User: The target is UPF0346 protein SSU05_1322 from Streptococcus suis.

Target sequence: MRRSFYSWLMTQRNPKSNEPVAILADYAFDESDFPKQSDNFDEVSRFLEESASFAFSMSDFDAIWEDYLGH

Starting nanobody, numbered sequentially: QVQLVESGGGLVQAGGSLRLSCAASGRTEVVVAMGWFRQAPGKEREIVGAINTKDGRTYYADSVRGRVTISRDYAQNTVYLQMNSLKPEDTAVYYCAAAFYWTRRSVSNAEKYFYWGQGTQVTVSS

A model of the two together, with the target as the first chain:
């Protein structure tokens, strides 16, 4: 069973944190167009690249995705 | 952590100009948006304008468009708000704020700014 990235990401919300995962979670919470049903790395990655500028790098996003997968 | 300190506020006659500065220190590399907000007595805090620290894009509120310019001194981590043709309704406390990301929706939303300065008073006399 594969949960969506968004569903997992919402468990990572922390409004007092500036860590990449907390920043991404804050953004996604208020982004109505976020692909909330997706479990696909390329789909989520492409959406983020088109929608926002972030301080964190693509390697930070890769690490967030690895945490989602439970590595 | 990022610290923001505004300066340059004061009393100015209507029609005049004023330049505000916001000096940023600390871990400024996490900042993607530097915004200027203002709050007049009895009103909610509102966006004046913002600059994207990664690509230099700017945003200006319609109420000030054409009268303000935001610029940045890359060497000193300082953002400026140049205000011209000042009106009494520009009277407010002006705040510098910093955010971790930039989107069309986030740039004007004060709730998306994580770090805030203490504010500097601008008073425009008639």
């Amino acid at each position: 069973m594969r949960r969506s990235f968004y569903s997992w990401l919402m468990t990572q919300r922390n409004p007092k944190s500036n860590e990449p995962v907390a920043i991404l979670a804050d953004y996604a919470f208020d982004e109505s167009d976020f692909p909330k049903q997706s479990d696909n790395f390329d789909e989520v990655s492409r959406f983020l690249e088109e929608s926002a500028s972030f301080a964190f790098s693509m390697s930070d996003f890769d690490a967030i995705w690895e945490d989602y997968l439970g590595h | 952590q990022v610290q923001l300190v505004e300066s340059g506020g004061g009393l100015v006659q209507a029609g005049g100009s004023l330049r505000l500065s916001c000096a940023a220190s600390g871990r400024t590399e996490v900042v993607v948006a530097m915004g200027w907000f203002r709050q007049a007595p009895g009103k909610e805090r509102e966006i004046v304008g913002a600059i994207n620290t990664k690509d230099g894009r700017t945003y200006y509120a319609d109420s000030v468009r054409g009268r303000v310019t935001i610029s940045r001194d890359y060497a000193q981590n300082t953002v400026y708000l140049q205000m011209n043709s000042l009106k009494p309704e520009d009277t407010a406390v002006y705040y510098c704020a910093a955010a971790f990301y930039w989107t069309r929706r986030s740039v004007s939303n004060a709730e998306k700014y994580f770090y805030w300065g203490q504010g500097t008073q601008v008073t425009v006399s008639s």

Advisor: All structures and binding effects here are computed, not measured.

User: Characterise the effect of F100L/Y101L on binding.

Advisor: Unfavourable: predicted binding suffers. In the binder's CDR3, Phe100 rests against target Asn18 and Ile23, while Tyr101 hydrogen-bonds to target Asp26 and packs against Tyr27 and Phe54. The double leucine variant cannot be placed reliably, suggesting that at least one ring helps seat the loop.

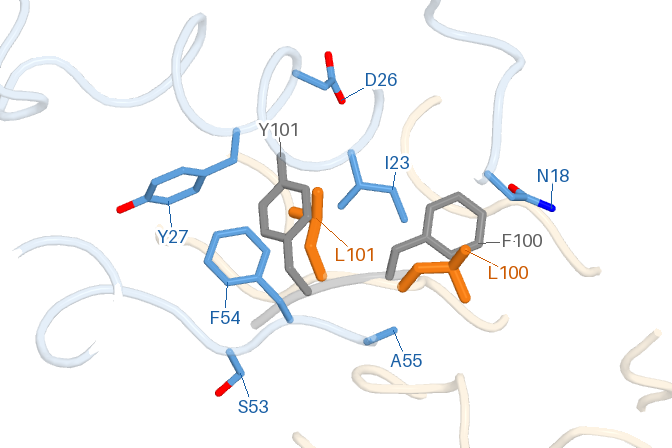
F100L/Y101L near target Asn18, Ile23, Asp26, Tyr27 and Phe54, with old side chains gray, new ones orange and target residues blue. Each close-up shows one of several predicted models, with close polar atoms joined by dashes; a bond that most other predictions lack is treated as absent in the text.

User: Is V32A an improvement or a regression?

Advisor: A large predicted improvement, and it becomes the working design. In CDR1, Val32 touches target Ser53, Phe54 and Ala55; alanine keeps only the latter two. The smaller side chain probably lets this target loop settle more comfortably.

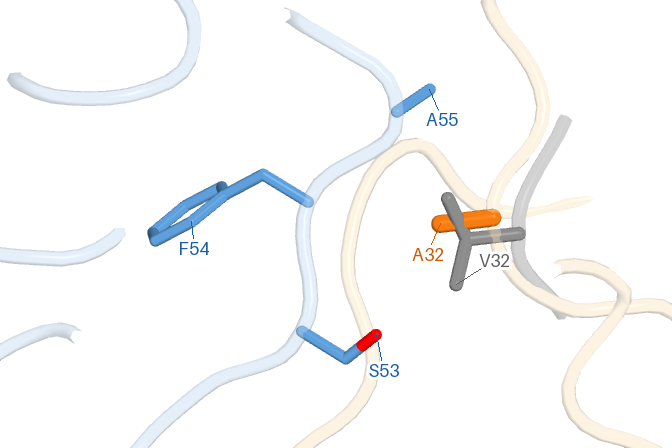
V32A beside target Ser53, Phe54 and Ala55.

User: How does V30I/R57S stack up against the working design?

Advisor: Roughly level in predicted binding, so it is not kept. Binder Ile30 packs against target Asn18, which valine only grazes, while Ser57 gives up arginine's faint contact with target Ser53. These changes may be minor or may cancel.

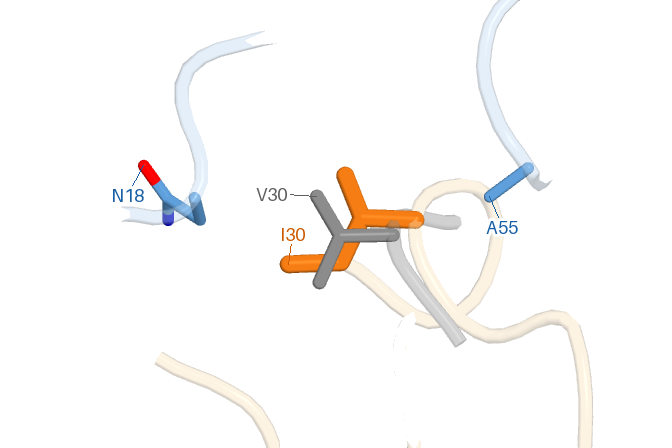
V30I beside target Asn18 and Ala55.

User: What does E29S/Y101F do to binding?

Advisor: Binding is predicted to suffer. Binder position 29 skims target Ala55 either way. Phe101 still lies against target Tyr27 and Phe54 and touches Asp26, but lacks the hydroxyl to hydrogen-bond with it. That is the likelier cause, though this round does not isolate it.

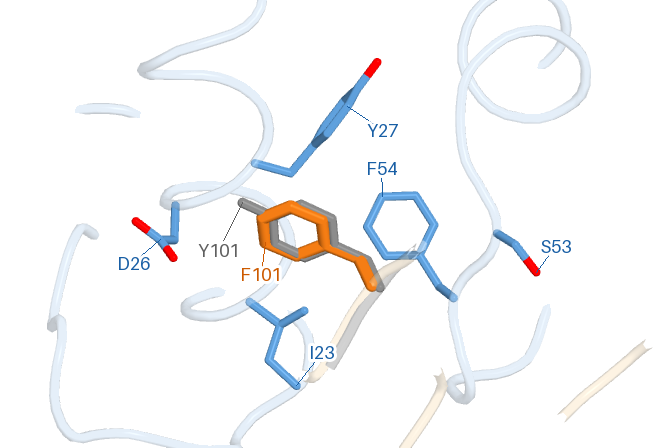
Y101F among target Asp26, Tyr27 and Phe54.

User: Is N52T/F100S a step forward or back?

Advisor: A step back, by prediction. In CDR2, Thr52 loses asparagine's hydrogen bond to target Ser53, and binder Ser100 reaches target Ile23 but no longer Asn18. New contacts elsewhere, including a hydrogen bond from binder Lys54 to the backbone of target Phe56, apparently cannot compensate.

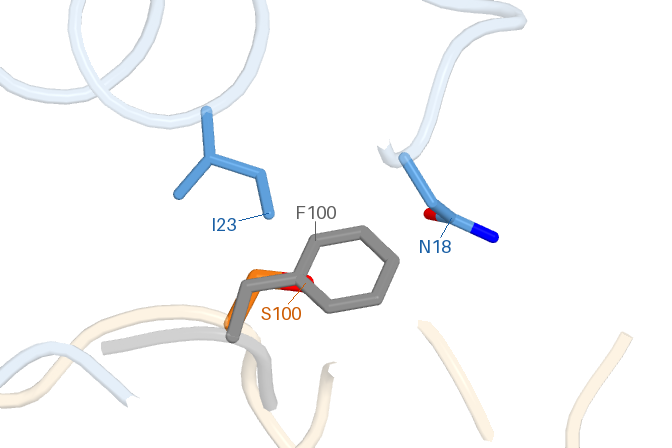
F100S beside target Asn18 and Ile23.

User: Where does A32V/F114Y stand against the working design?

Advisor: Behind it on modelled binding. Binder Tyr114 gains packing with target Lys16 and a hydrogen bond to Asp26, where phenylalanine only brushes Pro15. However, binder Val32 again presses on target Ser53, and undoing the helpful alanine replacement plausibly outweighs those gains.

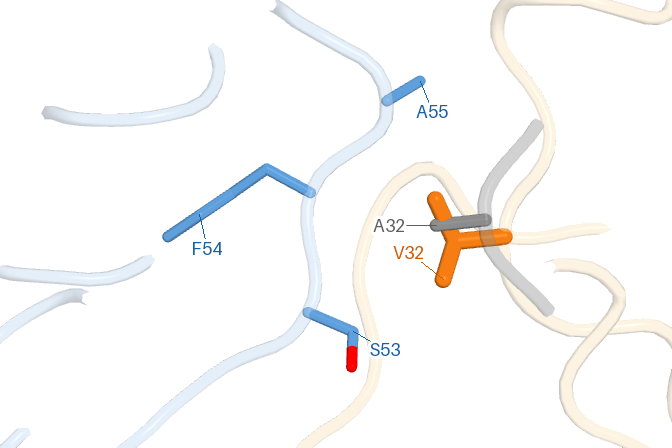
A32V beside target Ser53, Phe54 and Ala55.

User: Characterise the effect of V30I/F100Y.

Advisor: Favourable: predicted binding improves, and both replacements join the working design. Binder Ile30 sits more firmly against target Asn18, and Tyr100 preserves the ring's contacts with target Asn18 and Ile23. The earlier level result with V30I/R57S hints that tyrosine matters, but neither replacement appears alone, and the hydroxyl shows no new hydrogen bond.

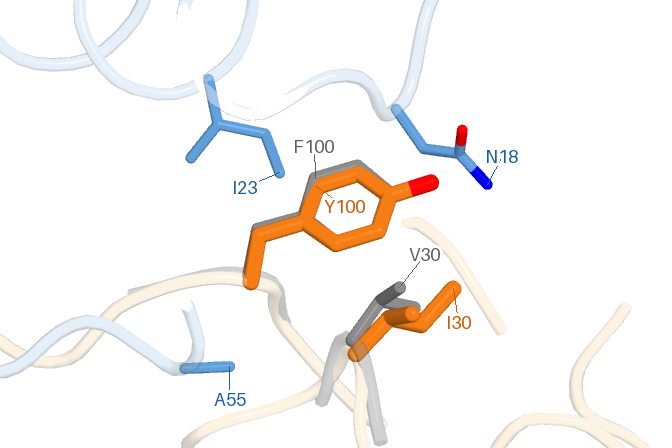
V30I/F100Y near target Asn18, Ile23 and Ala55.

User: Is Y100V an improvement or a regression?

Advisor: A large predicted regression. Valine retains target Ile23 but loses Asn18. Target Asp26 also loses both its hydrogen bond with binder Tyr101 and its salt bridge with binder Lys112, and binder Ala32 leaves target Ala55. The ring at 100 seems to help position the wider interface.

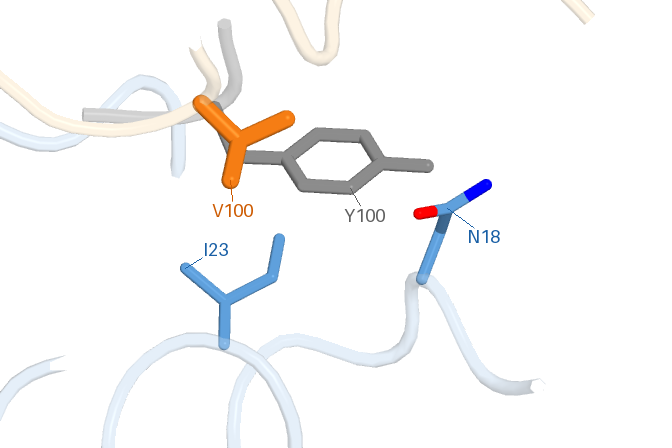
Y100V beside target Asn18 and Ile23.

User: How does E29Y/R57K compare with the working design?

Advisor: About even in the predictions, so nothing changes. Binder Tyr29, like glutamate, hardly reaches target Ala55, and Lys57 drops a marginal contact with target Ser53. Both positions appear peripheral here.

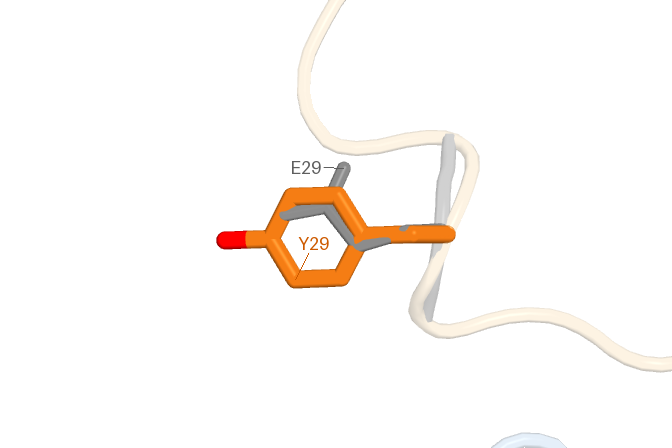
E29Y, with no target residue near enough to draw.

User: What effect does Y100L/T103V have?

Advisor: A strongly unfavourable one on computed binding. Binder Leu100 still meets target Asn18 and Ile23, while Val103 keeps target Tyr27 but trades Ala52 for Asp30. CDR2 now contacts target Ala52, and the hydrogen bonds from binder Asn52 to target Ser53 and binder Tyr101 to target Asp26 disappear. Either replacement could be shifting the binder.

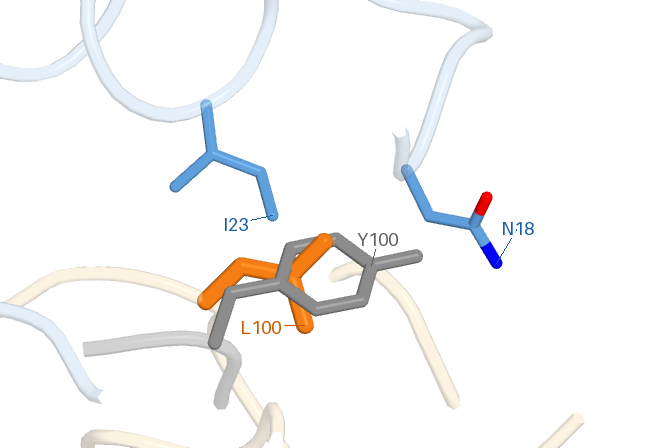
Y100L beside target Asn18 and Ile23.

User: Is R105S a gain or a loss?

Advisor: Neither; it is predicted to perform on par, and arginine stays. Binder Arg105 only brushes target Asp30 and Ser32 at this stage, so serine's lack of any lasting contact probably costs little.

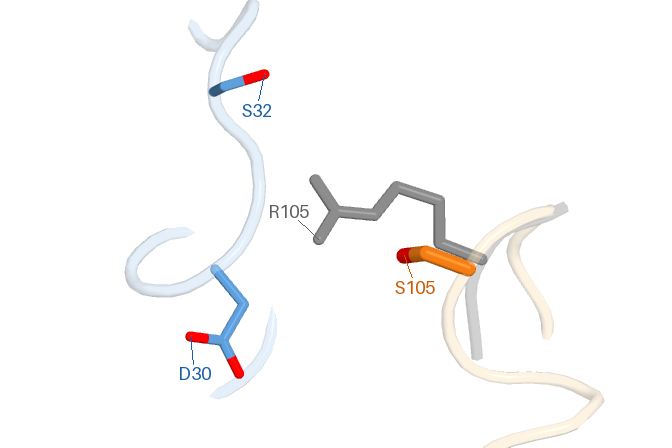
R105S near target Asp30 and Ser32.

User: How does E29H/I30F stack up?

Advisor: Far behind the working design in predicted binding. Binder His29 remains at the fringe of target Ala55. Phe30 extends beyond target Asn18 to Pro20 and Ile23, while binder Lys112 loses its salt bridge to target Asp26. The bulky ring may crowd the patch that binder Tyr100 already occupies, although histidine's share is unknown.

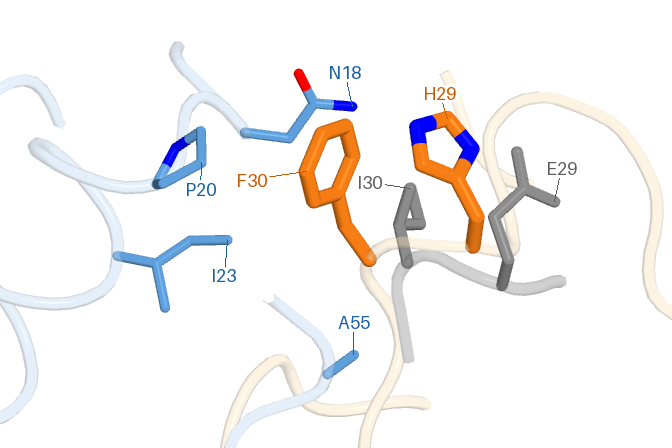
E29H/I30F near target Asn18, Pro20, Ile23 and Ala55.

User: Characterise the effect of T103S/F114Q.

Advisor: Favourable: modelled binding improves, and both are carried forward. Binder Ser103 holds target Tyr27 and Ala52 without threonine's methyl group, and Gln114 gives up a faint touch on target Asp26. Binder Arg57 now hydrogen-bonds to target Ser53, and binder Arg105 engages target Glu31 and Ser32. Less bulk may let the loops settle, but the credit cannot be divided.

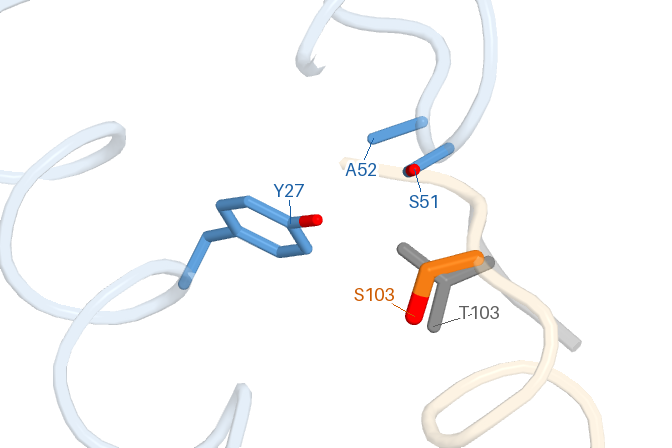
T103S beside target Tyr27, Ser51 and Ala52.

User: Is N52G/Y101V an improvement or a regression?

Advisor: A predicted regression. Binder Gly52 has no side chain to bond with target Ser53, which also loses its bond to binder Arg57. Binder Val101 keeps target Phe54 but loses Asp26 and Tyr27. Either set of losses could matter.

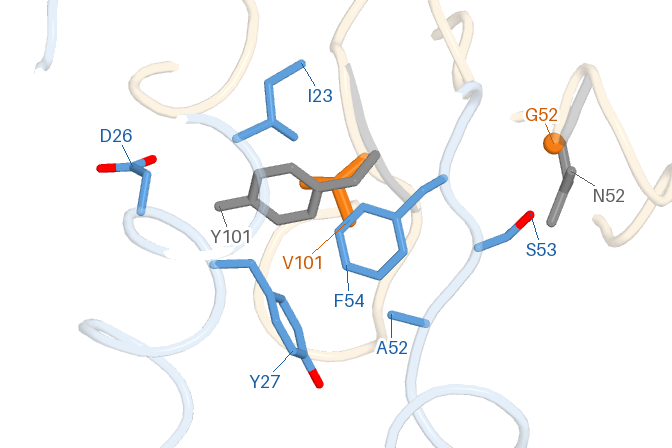
N52G/Y101V near target Asp26, Tyr27, Ser53 and Phe54.

User: Where does S108P land relative to the working design?

Advisor: Roughly level by prediction, and it is not adopted. Neither residue makes a lasting target contact, and CDR3 seems to tolerate proline's rigidity here.

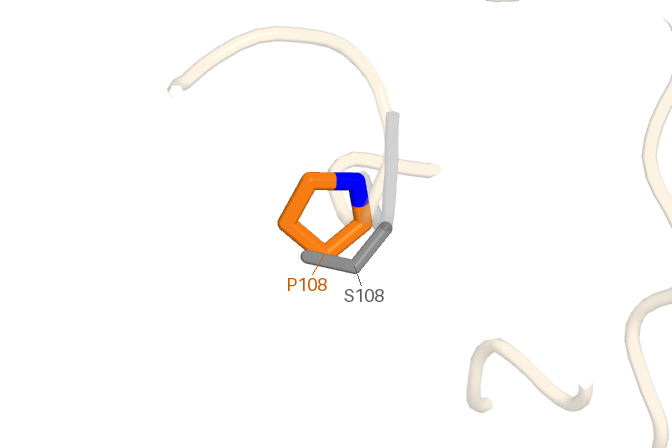
S108P, with no target residue close enough to show.

User: What does Y101V alone do to binding?

Advisor: Binding is expected to suffer. Valine again touches only target Phe54, losing the Asp26 hydrogen bond and Tyr27 packing, and binder Ala32 slips off target Ala55. Even with binder Asn52 intact, this site appears to need tyrosine's reach and hydroxyl.

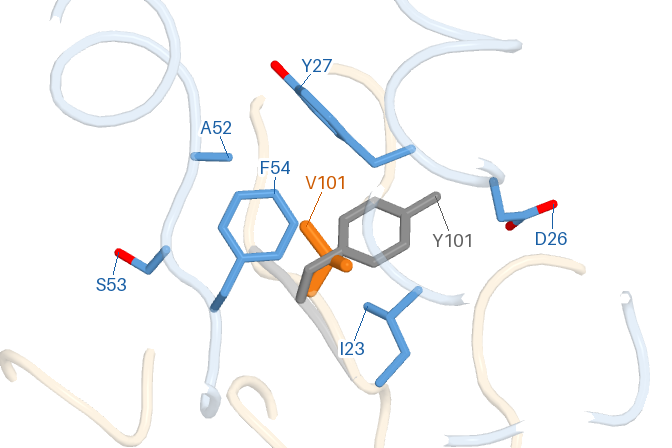
Y101V among target Asp26, Tyr27 and Phe54.

User: Which design is best overall?

Advisor: The one carrying V30I/V32A/F100Y/T103S/F114Q, with a confidently modelled interface and far better predicted binding than the start.

Its sequence: QVQLVESGGGLVQAGGSLRLSCAASGRTEIVAAMGWFRQAPGKEREIVGAINTKDGRTYYADSVRGRVTISRDYAQNTVYLQMNSLKPEDTAVYYCAAAYYWSRRSVSNAEKYQYWGQGTQVTVSS

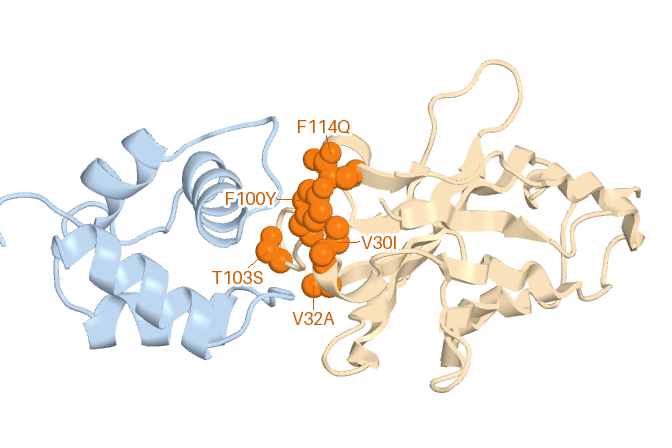
The final complex, with the target pale blue, the binder pale orange and side chains that differ from the start as orange spheres.

User: What does this target want from a binder?

Advisor: The predictions favour two aromatic residues in CDR3: a ring at 100 against target Asn18 and Ile23, and tyrosine at 101 to bond with target Asp26 and pack against Tyr27 and Phe54. Target Ser53 takes hydrogen bonds from binder Asn52, Arg57 and the Trp102 backbone. Basic side chains complement the acidic surface, with binder Lys112 pairing with target Asp26 and Asp30, Arg104 with target Asp33, and Arg105 with target Glu31 and Asp33, though Arg105 is dispensable in an earlier working design.

The predictions also favour a small alanine at binder position 32 and, as parts of pairs, Ile30, Ser103 and Gln114. They argue against valine at 32, 100 or 101 and, less certainly, against a bulky ring at 30 or the loss of Asn52. Extra contacts appear to be a poor trade when they cost the bonds to target Asp26.